Client: My target is an SCP2 domain-containing protein from Bacillota, possibly a single domain of it: MTKESIPSAENFFQEYWKDAKTKEDGLAEELCGTLQFDFRPSEDGVFVIRVENGKLLPLERTAVPNPTMSIRVGFPDFYKVKIGEEKFWKLLLFRKVKISGDKSFTKNFAAAGIN

The starting nanobody is: QVQLQESGGGLVQAGGSLRLSCAASERTRGIVVVGWFRQGPGKEREFAAAINLRDGTLYYADSVKGRFTISRDNDKNTVYLQMNSLKPDDTAVYYCAAVVKIPGVSNIFGRYKMYWGQGTQVTVSS

Predicted structure:
């Protein structure tokens, strides 16, 4: 039986960023930093959400040397967590995700719907 | 903050058995899962077994299925790893780990933290 398919990482992040951009006015005016989603070595690659002075910059595809926070994981696992079909704690337990940098940084994006 | 204390390691002959214990500190509310990991000489730390404390679901690495049994003592805040039919390849430092849900954190990536014990040596001789 065919289950619903996982979208491409590109399509997911374009919509994710667009939605966040419509809500950027809720971000702190002095917020600066980079949130990196790293799906390498797969072809899904890297997505970086950059904020400068509370404004989201265009979505970037190039890894940054010292991101404020970086999440390394496979995109299918990431997506399943986002839609509630997988538990994030399982990814931690089975060492399928690595988080580096400021692990609390994403809380600054709650107003923009980035969780 | 969660503190984990392992015990029960030692030297045993191939084919023998050991039982490891992992006792958690009194501030254990919020523990979601407790697991055992092991690190052999020159190897990376690898998953062995885990128990979901909320629903009782058990997880085992393929290399230990049928030989290791994870369980808990509801009254003592303790998780056990019964290791049977031990092989020299099971020689490792065994680490207890706990995944704890941090109250008041809504962000998926910061909601959980993983804590480790200090490890206990298990040596299986031929």
């Amino acid at each position: 039986m065919t289950k619903e398919s996982i979208p491409s990482a590109e399509n997911f992040f374009q919509e994710y960023w667009k939605d966040a951009k419509t809500k950027e006015d809720g971000l702190a005016e002095e917020l600066c930093g980079t949130l990196q989603f790293d799906f390498r070595p797969s072809e899904d690659g890297v997505f970086v959400i950059r904020v400068e002075n509370g404004k989201l910059l265009p979505l970037e595809r190039t890894a940054v040397p010292n991101p404020t926070m970086s999440i390394r994981v496979g995109f299918p696992d990431f997506y399943k967590v986002k839609i509630g079909e997988e538990k994030f704690w399982k990814l931690l337990l089975f060492r399928k995700v690595k988080i580096s940098g400021d692990k609390s940084f994403t809380k600054n994006f709650a107003a923009a719907g980035i969780n | 903050q969660v503190q984990l204390q392992e015990s029960g390691g030692g030297l045993v002959q191939a084919g023998g058995s050991l039982r490891l214990s992992c006792a958690a500190s009194e501030r254990t509310r919020g523990i979601v899962v407790v697991g055992w990991f092991r690190q052999g000489p020159g190897k990376e730390r690898e998953f062995a077994a885990a128990i979901n404390l909320r629903d009782g679901t058990l997880y085992y690495a393929d290399s230990v299925k049928g030989r290791f049994t994870i369980s808990r003592d509801n009254d003592k805040n303790t998780v056990y790893l019964q290791m049977n039919s031990l092989k020299p390849d099971d020689t490792a430092v065994y680490y207890c780990a706990a995944v704890v849900k941090i109250p008041g954190v809504s962000n998926i990536f910061g909601r959980y933290k993983m804590y480790w014990g200090q490890g206990t040596q298990v040596t299986v001789s031929s």

Where do they meet?

Consultant: Mainly on the target's helices. The structures here are predicted, and every change in binding is calculated from them rather than measured. Numbering runs sequentially along each chain, with no antibody scheme.

The binder's CDR1 residues Val32 and Val33 lie against target Trp89, while CDR2 and the framework cover target Leu93, Phe94 and Arg95. From CDR3, Ile108, Phe109 and Tyr112 gather around target Phe88, and Asn107 hydrogen-bonds to target Thr106. Each mutant is compared with the reference, the best design so far, beginning with this one.

Client: What does N107G+Y112V do?

Consultant: It is predicted to bind far worse. Glycine lacks the amide that binder Asn107 offers to target Thr106, and valine is much smaller than the tyrosine ring resting on target Phe88 and Trp89. The mutant has no reliable placement, so its contacts are unknown, and either mutation could be responsible.

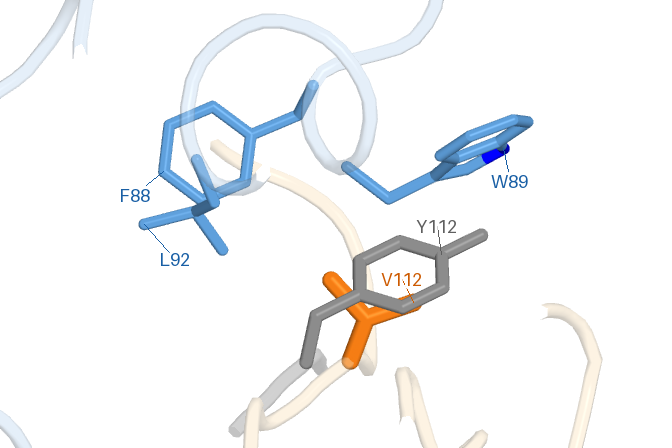
Y112V is shown by target Phe88, Trp89 and Leu92, with the old side chain gray, the new one orange and the target's residues blue. Here and below, any dashes link polar atoms that lie close in one sampled model; some don't hold up in repeat predictions, and the text doesn't count them.

Client: And Y112P by itself?

Consultant: The calculation strongly disfavors it. Proline takes the aromatic ring away from target Phe88 and Trp89 and also restricts the CDR3 backbone. Lost packing is a plausible cause, perhaps with a distorted loop, though no dependable structure emerges to show it.

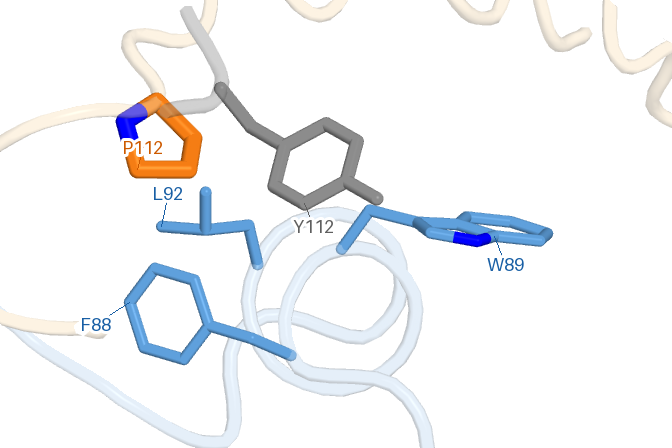
Y112P is shown with target Phe88, Trp89 and Leu92.

Client: How does Y59D+Y112F compare?

Consultant: It is inferior by the score. In CDR2, aspartate puts a short, charged group where Tyr59 lies against target Phe94. Phenylalanine at binder position 112 keeps the ring and loses only the hydroxyl. The first change is chemically harsher, but the pose is uncertain and their effects cannot be separated.

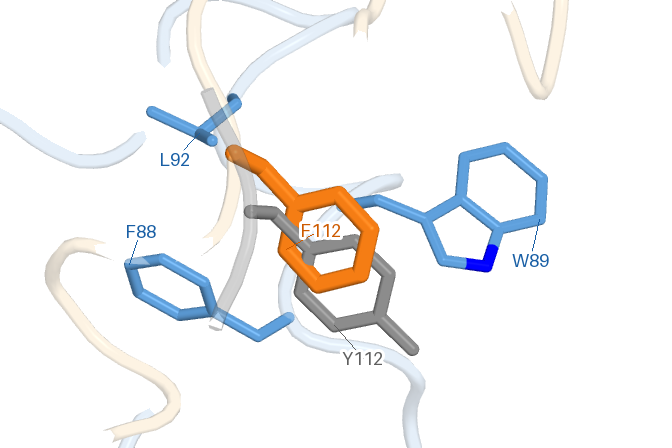
Y112F appears beside target Phe88, Trp89 and Leu92.

Client: What about Y59Q?

Consultant: This mutant is predicted to bind worse. Glutamine is neutral and fairly long, but lacks the broad ring that binder Tyr59 presents to target Phe94. That suggests the aromatic contact is useful, although the new side chain cannot be placed with confidence.

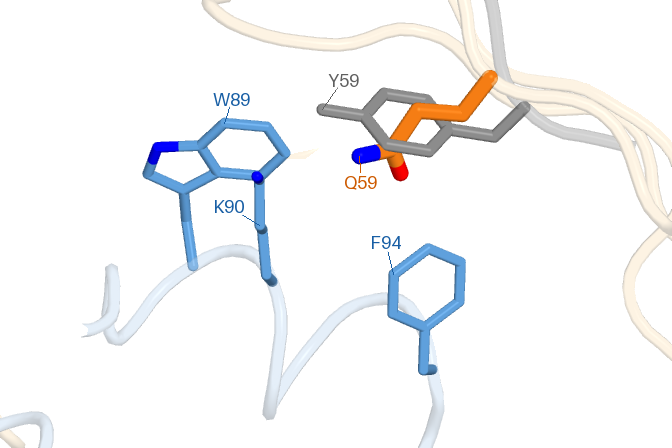
Y59Q is shown near target Trp89, Lys90 and Phe94.

Client: What happens with G110S+Y112D?

Consultant: The pair is disfavored by the calculation. Binder Gly110 only grazes target Lys103, and serine adds a small polar group while reducing backbone freedom. Aspartate replaces the ring against target Phe88 and Trp89 with a carboxylate. I suspect the lost ring, but there is no trustworthy pose, and this mutant isolates neither change.

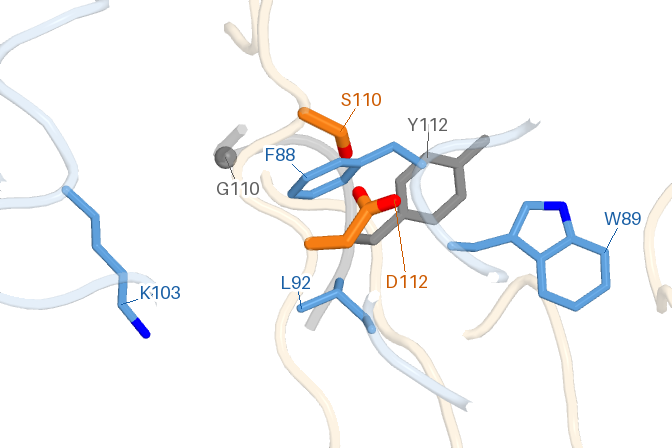
G110S+Y112D is shown with target Phe88, Trp89, Leu92 and Lys103.

Client: How about V99D+N107L?

Consultant: By the score, it is inferior. Binder Val99, at the start of CDR3, lightly brushes target Trp89 and Leu93, a nonpolar setting that probably suits a charge poorly. Leucine at binder position 107 resembles asparagine in size, but its side chain cannot hydrogen-bond to target Thr106. Either could matter, and the mutant's position on the target is unresolved.

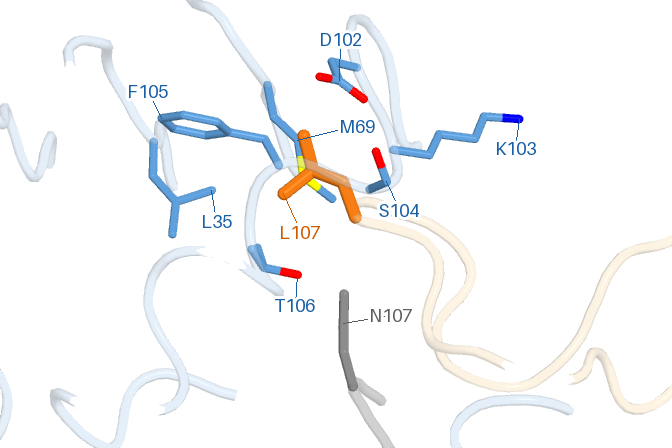
N107L, laid onto the earlier design's pose, is shown among target residues including Lys103, Ser104, Phe105 and Thr106.

Client: What is the result for Y112K?

Consultant: It is predicted to bind much worse. Lysine has a long hydrocarbon stem but no flat face to set against target Phe88 and Trp89. Its positive charge may also be unwelcome at a site carrying several basic residues. Without a credible pose, both remain inferences.

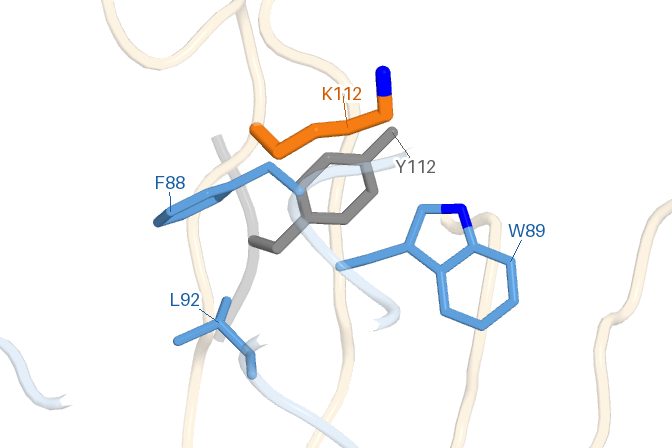
Y112K is drawn with target Phe88, Trp89 and Leu92.

Client: How does F109Q fare?

Consultant: The calculation disfavors it. In the reference, binder Phe109 reaches from CDR3 into a largely hydrophobic pocket formed by target Ile71, Phe78, Phe88 and Asn115. Glutamine would probably fill that space less well, and burying its amide is costly unless it finds hydrogen-bond partners. The predicted complex is too uncertain to say where it settles.

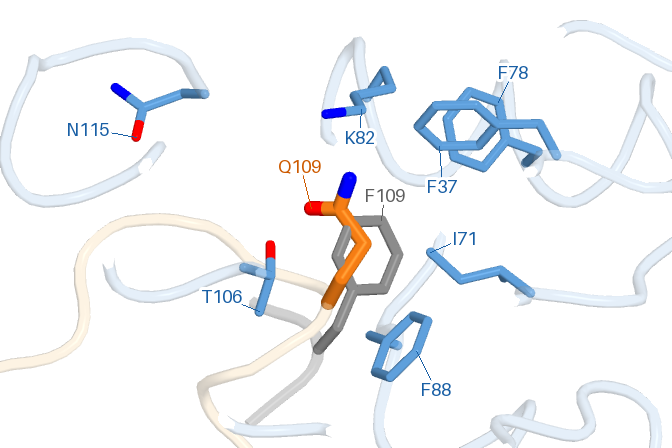
F109Q is shown among target residues including Ile71, Phe78, Phe88 and Asn115.

Client: And the combination Y59Q+Y112K?

Consultant: It is far inferior by the score. The binder gives up one ring against target Phe94 and another against target Phe88 and Trp89, and no convincing complex is predicted. Each mutation is disfavored alone, and together they bring no rescue.

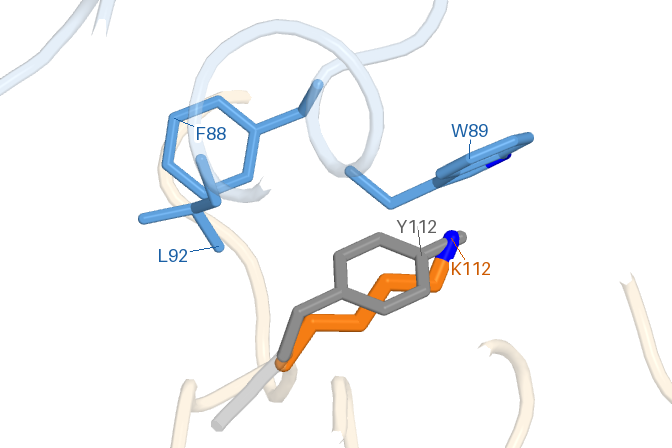
The Y112K mutation of this pair is shown with target Phe88, Trp89 and Leu92.

Client: What does A50T do?

Consultant: It is predicted to bind worse. The methyl group of binder Ala50, in CDR2, touches target Leu93. Threonine adds a branch and a hydroxyl, which may crowd that spot or bring polarity against a nonpolar side chain. With no firm placement for the mutant, neither explanation is established.

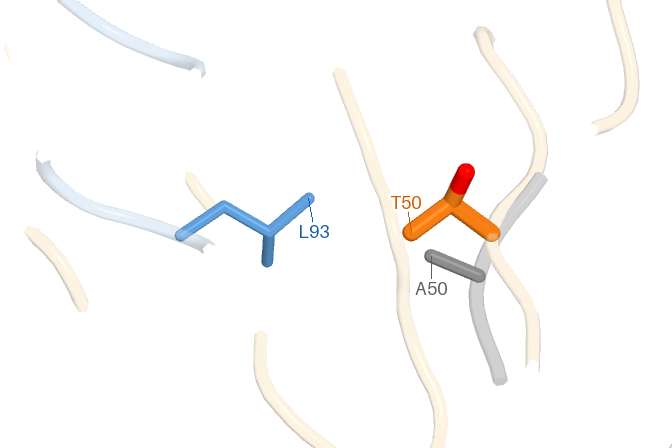
A50T is shown beside target Leu93.

Client: What about F109Y?

Consultant: It is favored by the calculation and becomes the reference. Binder Tyr109 keeps the phenylalanine's contacts with target Ile71, Phe88 and Asn115, leaves Phe78, and reaches Met69, Ile99 and Thr106. Next door, binder Ile108 loses contact with target Val81.

Taken with F109Q, this suggests that the pocket wants an aromatic ring and has room for a slightly longer one. No hydrogen bond is predicted for the added hydroxyl, so the benefit may lie in how the ring fits.

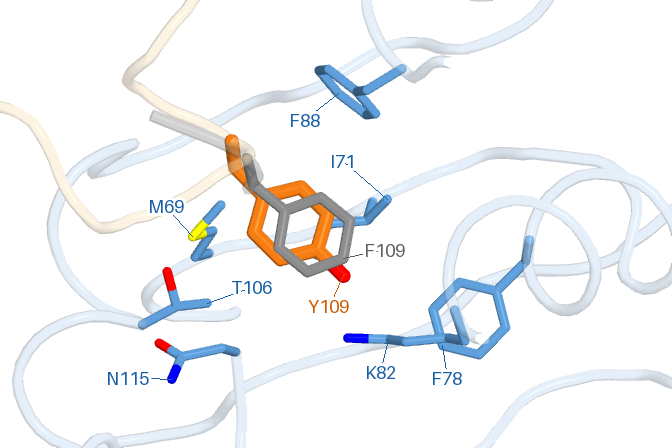
F109Y is shown among target residues including Met69, Ile71, Phe78, Phe88 and Thr106.

Client: How does V33P+G110L compare with that reference?

Consultant: It is superior by the score, and both mutations are carried forward with Tyr109. In CDR1, Pro33 touches target Trp89 and Leu93 just as valine does. In CDR3, Leu110 lies against target Lys103, Ser104 and Lys107, where glycine hardly reaches Lys103.

Leucine can rest on the hydrocarbon stems of lysines, so the added surface is a plausible source of the gain. Proline might also steady CDR1, however, and neither mutation appears alone.

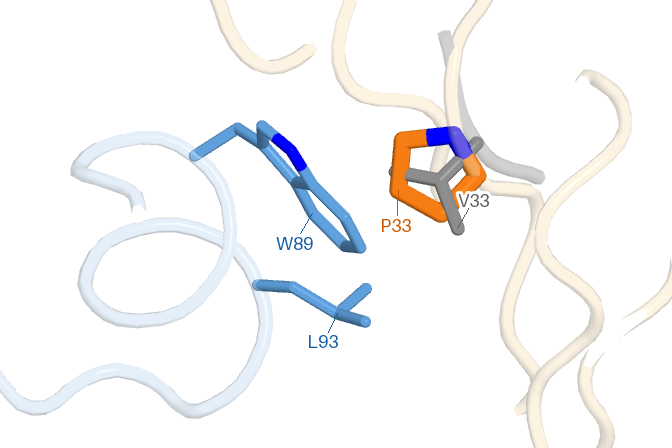
V33P is shown with target Trp89 and Leu93.

Client: What happens with I102T+L110E?

Consultant: This mutant is predicted to bind better and takes over as the reference. Binder Glu110 still lies against target Lys103 and Ser104, and now forms a salt bridge with Lys107. Elsewhere, binder Tyr59 gains a contact with target Lys90, and binder Asn107 adds a hydrogen bond to the backbone of target Lys103.

Binder position 102, also in CDR3, makes no consistent target contact as either isoleucine or threonine. An acid facing this lysine-rich patch is the more visible explanation, but an indirect effect of Thr102 on the loop cannot be excluded.

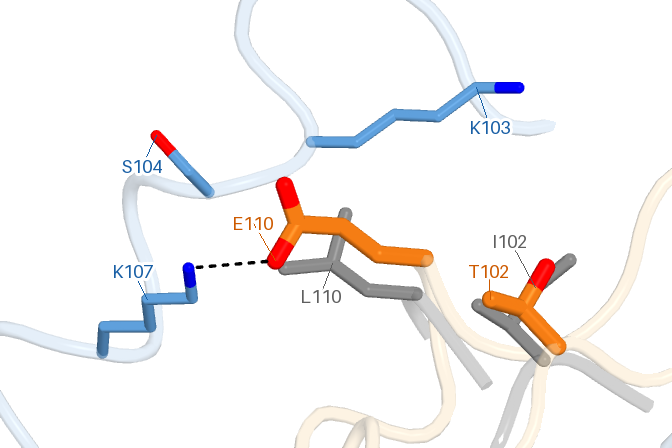
I102T+L110E is shown with target Lys103, Ser104 and Lys107.

Client: And Y112L?

Consultant: The calculation disfavors it. In the current reference, binder Tyr112 touches target Phe88, Trp89 and Leu92. Leucine holds on to the first two but misses Leu92, while binder Tyr59 trades its contact with target Lys90 for one with Trp89. Hydrophobic character alone seems insufficient at position 112, where the reach and flat shape of the ring probably count.

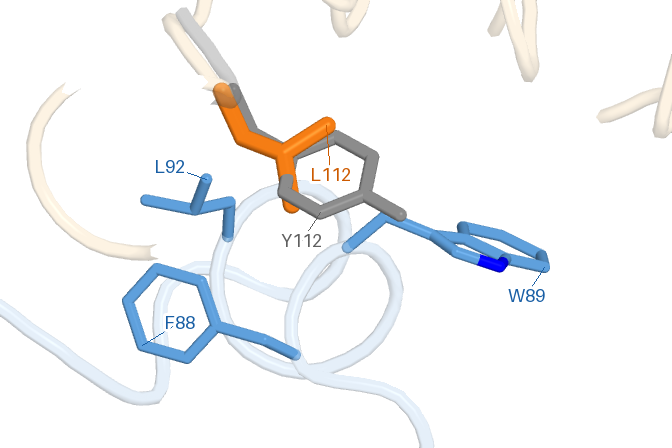
Y112L is shown beside target Phe88, Trp89 and Leu92.

Client: What is the result for V32I+N107D?

Consultant: It is about level by the score, so the reference stays. Binder Ile32 rests on target Trp89 as valine does. Binder Asp107 keeps the hydrogen bond to target Thr106 and lies against Thr106 and Lys107, with its other hydrogen bond going to the backbone of Lys107 instead of Lys103.

Meanwhile, binder Tyr59, Glu110 and Tyr112 lose their contacts with target Lys90, Lys103 and Leu92, respectively. Gains and losses may cancel, or both mutations may simply matter little.

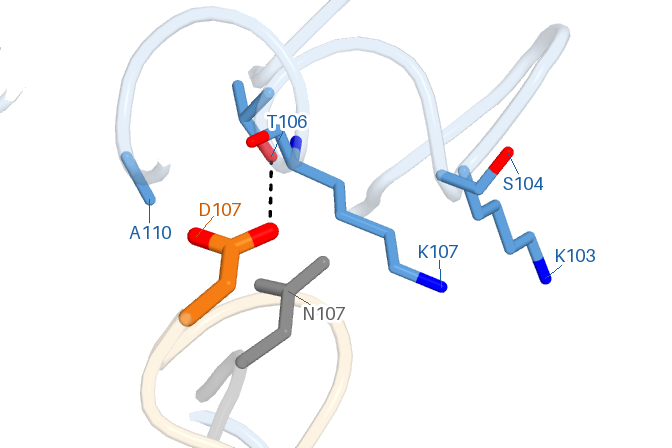
N107D is shown with target residues including Lys103, Ser104, Thr106 and Lys107.

Client: How does Y112D fare on its own?

Consultant: It is predicted to bind worse. Binder Asp112 retains only target Phe88, giving up Trp89 and Leu92, and binder Tyr59 no longer touches target Lys90. A short carboxylate presumably covers too little of this nonpolar surface and pays a price for shedding water beside it.

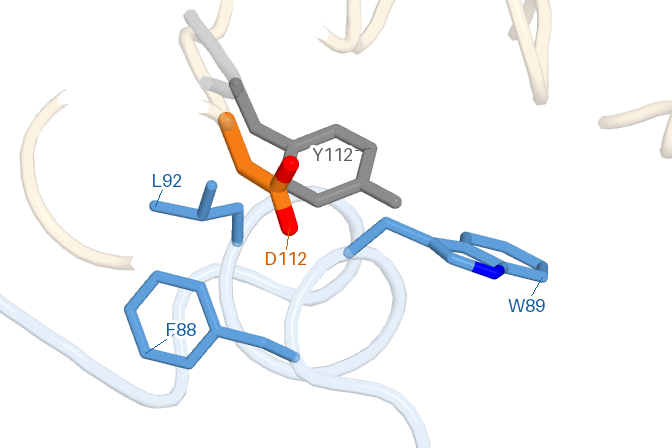
Y112D appears with target Phe88, Trp89 and Leu92.

Client: What about Y112G?

Consultant: It is strongly disfavored by the calculation. Glycine leaves no side chain to cover target Phe88, Trp89 and Leu92, and may make CDR3 more flexible. The mutant cannot be positioned reliably, but the result fits the other replacements that remove this ring.

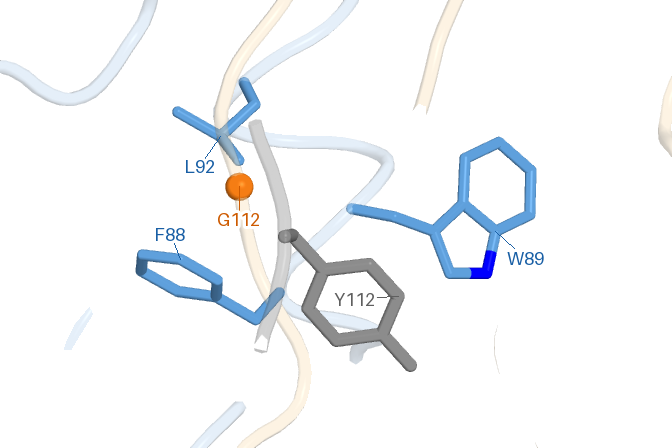
Y112G, laid onto the earlier design's pose, is shown with target Phe88, Trp89 and Leu92.

Client: Which design is the best overall?

Consultant: The one carrying V33P+I102T+F109Y+G110E relative to the start, with position 110 arriving at glutamate by way of leucine. It is predicted to bind far better than the starting nanobody, and its interface is modelled with confidence.

Its sequence is: QVQLQESGGGLVQAGGSLRLSCAASERTRGIVPVGWFRQGPGKEREFAAAINLRDGTLYYADSVKGRFTISRDNDKNTVYLQMNSLKPDDTAVYYCAAVVKTPGVSNIYERYKMYWGQGTQVTVSS

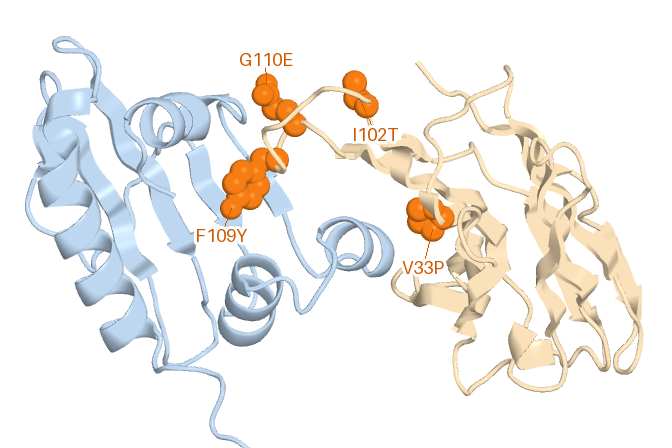
The whole final complex is shown with the target pale blue, the binder pale orange and the side chains that differ from the start as orange spheres.

Client: So what does this target want from a binder?

Consultant: The predictions favor aromatic rings at three binder positions. Tyr109 fills the pocket lined by target Met69, Ile71, Phe88 and Ile99, and is the only improvement traced to a single mutation. Tyr112 covers target Phe88, Trp89 and Leu92, and Tyr59 lies against target Lys90 and Phe94. Around them, nonpolar binder residues such as Val32, Pro33, Val99 and Met114 cover the patch around target Trp89 and Leu93, while framework Phe37 and Phe47 extend the interface to target Arg95 and Phe94.

At the polar edge, the favored design sets Glu110 against target Lys107 and keeps a small hydrogen-bonding side chain at position 107 for target Thr106. Asparagine serves there, and aspartate appears tolerated. The evidence for both positions, as for Pro33 and Thr102, comes from paired mutations.

The calculations argue against swapping the rings at binder positions 59 and 109 for glutamine, enlarging Ala50 to threonine and, less certainly, putting a charge at 99. Above all, they favor keeping Tyr112: leucine, aspartate, lysine, proline and glycine are each predicted to bind worse there, while phenylalanine alone remains an open question.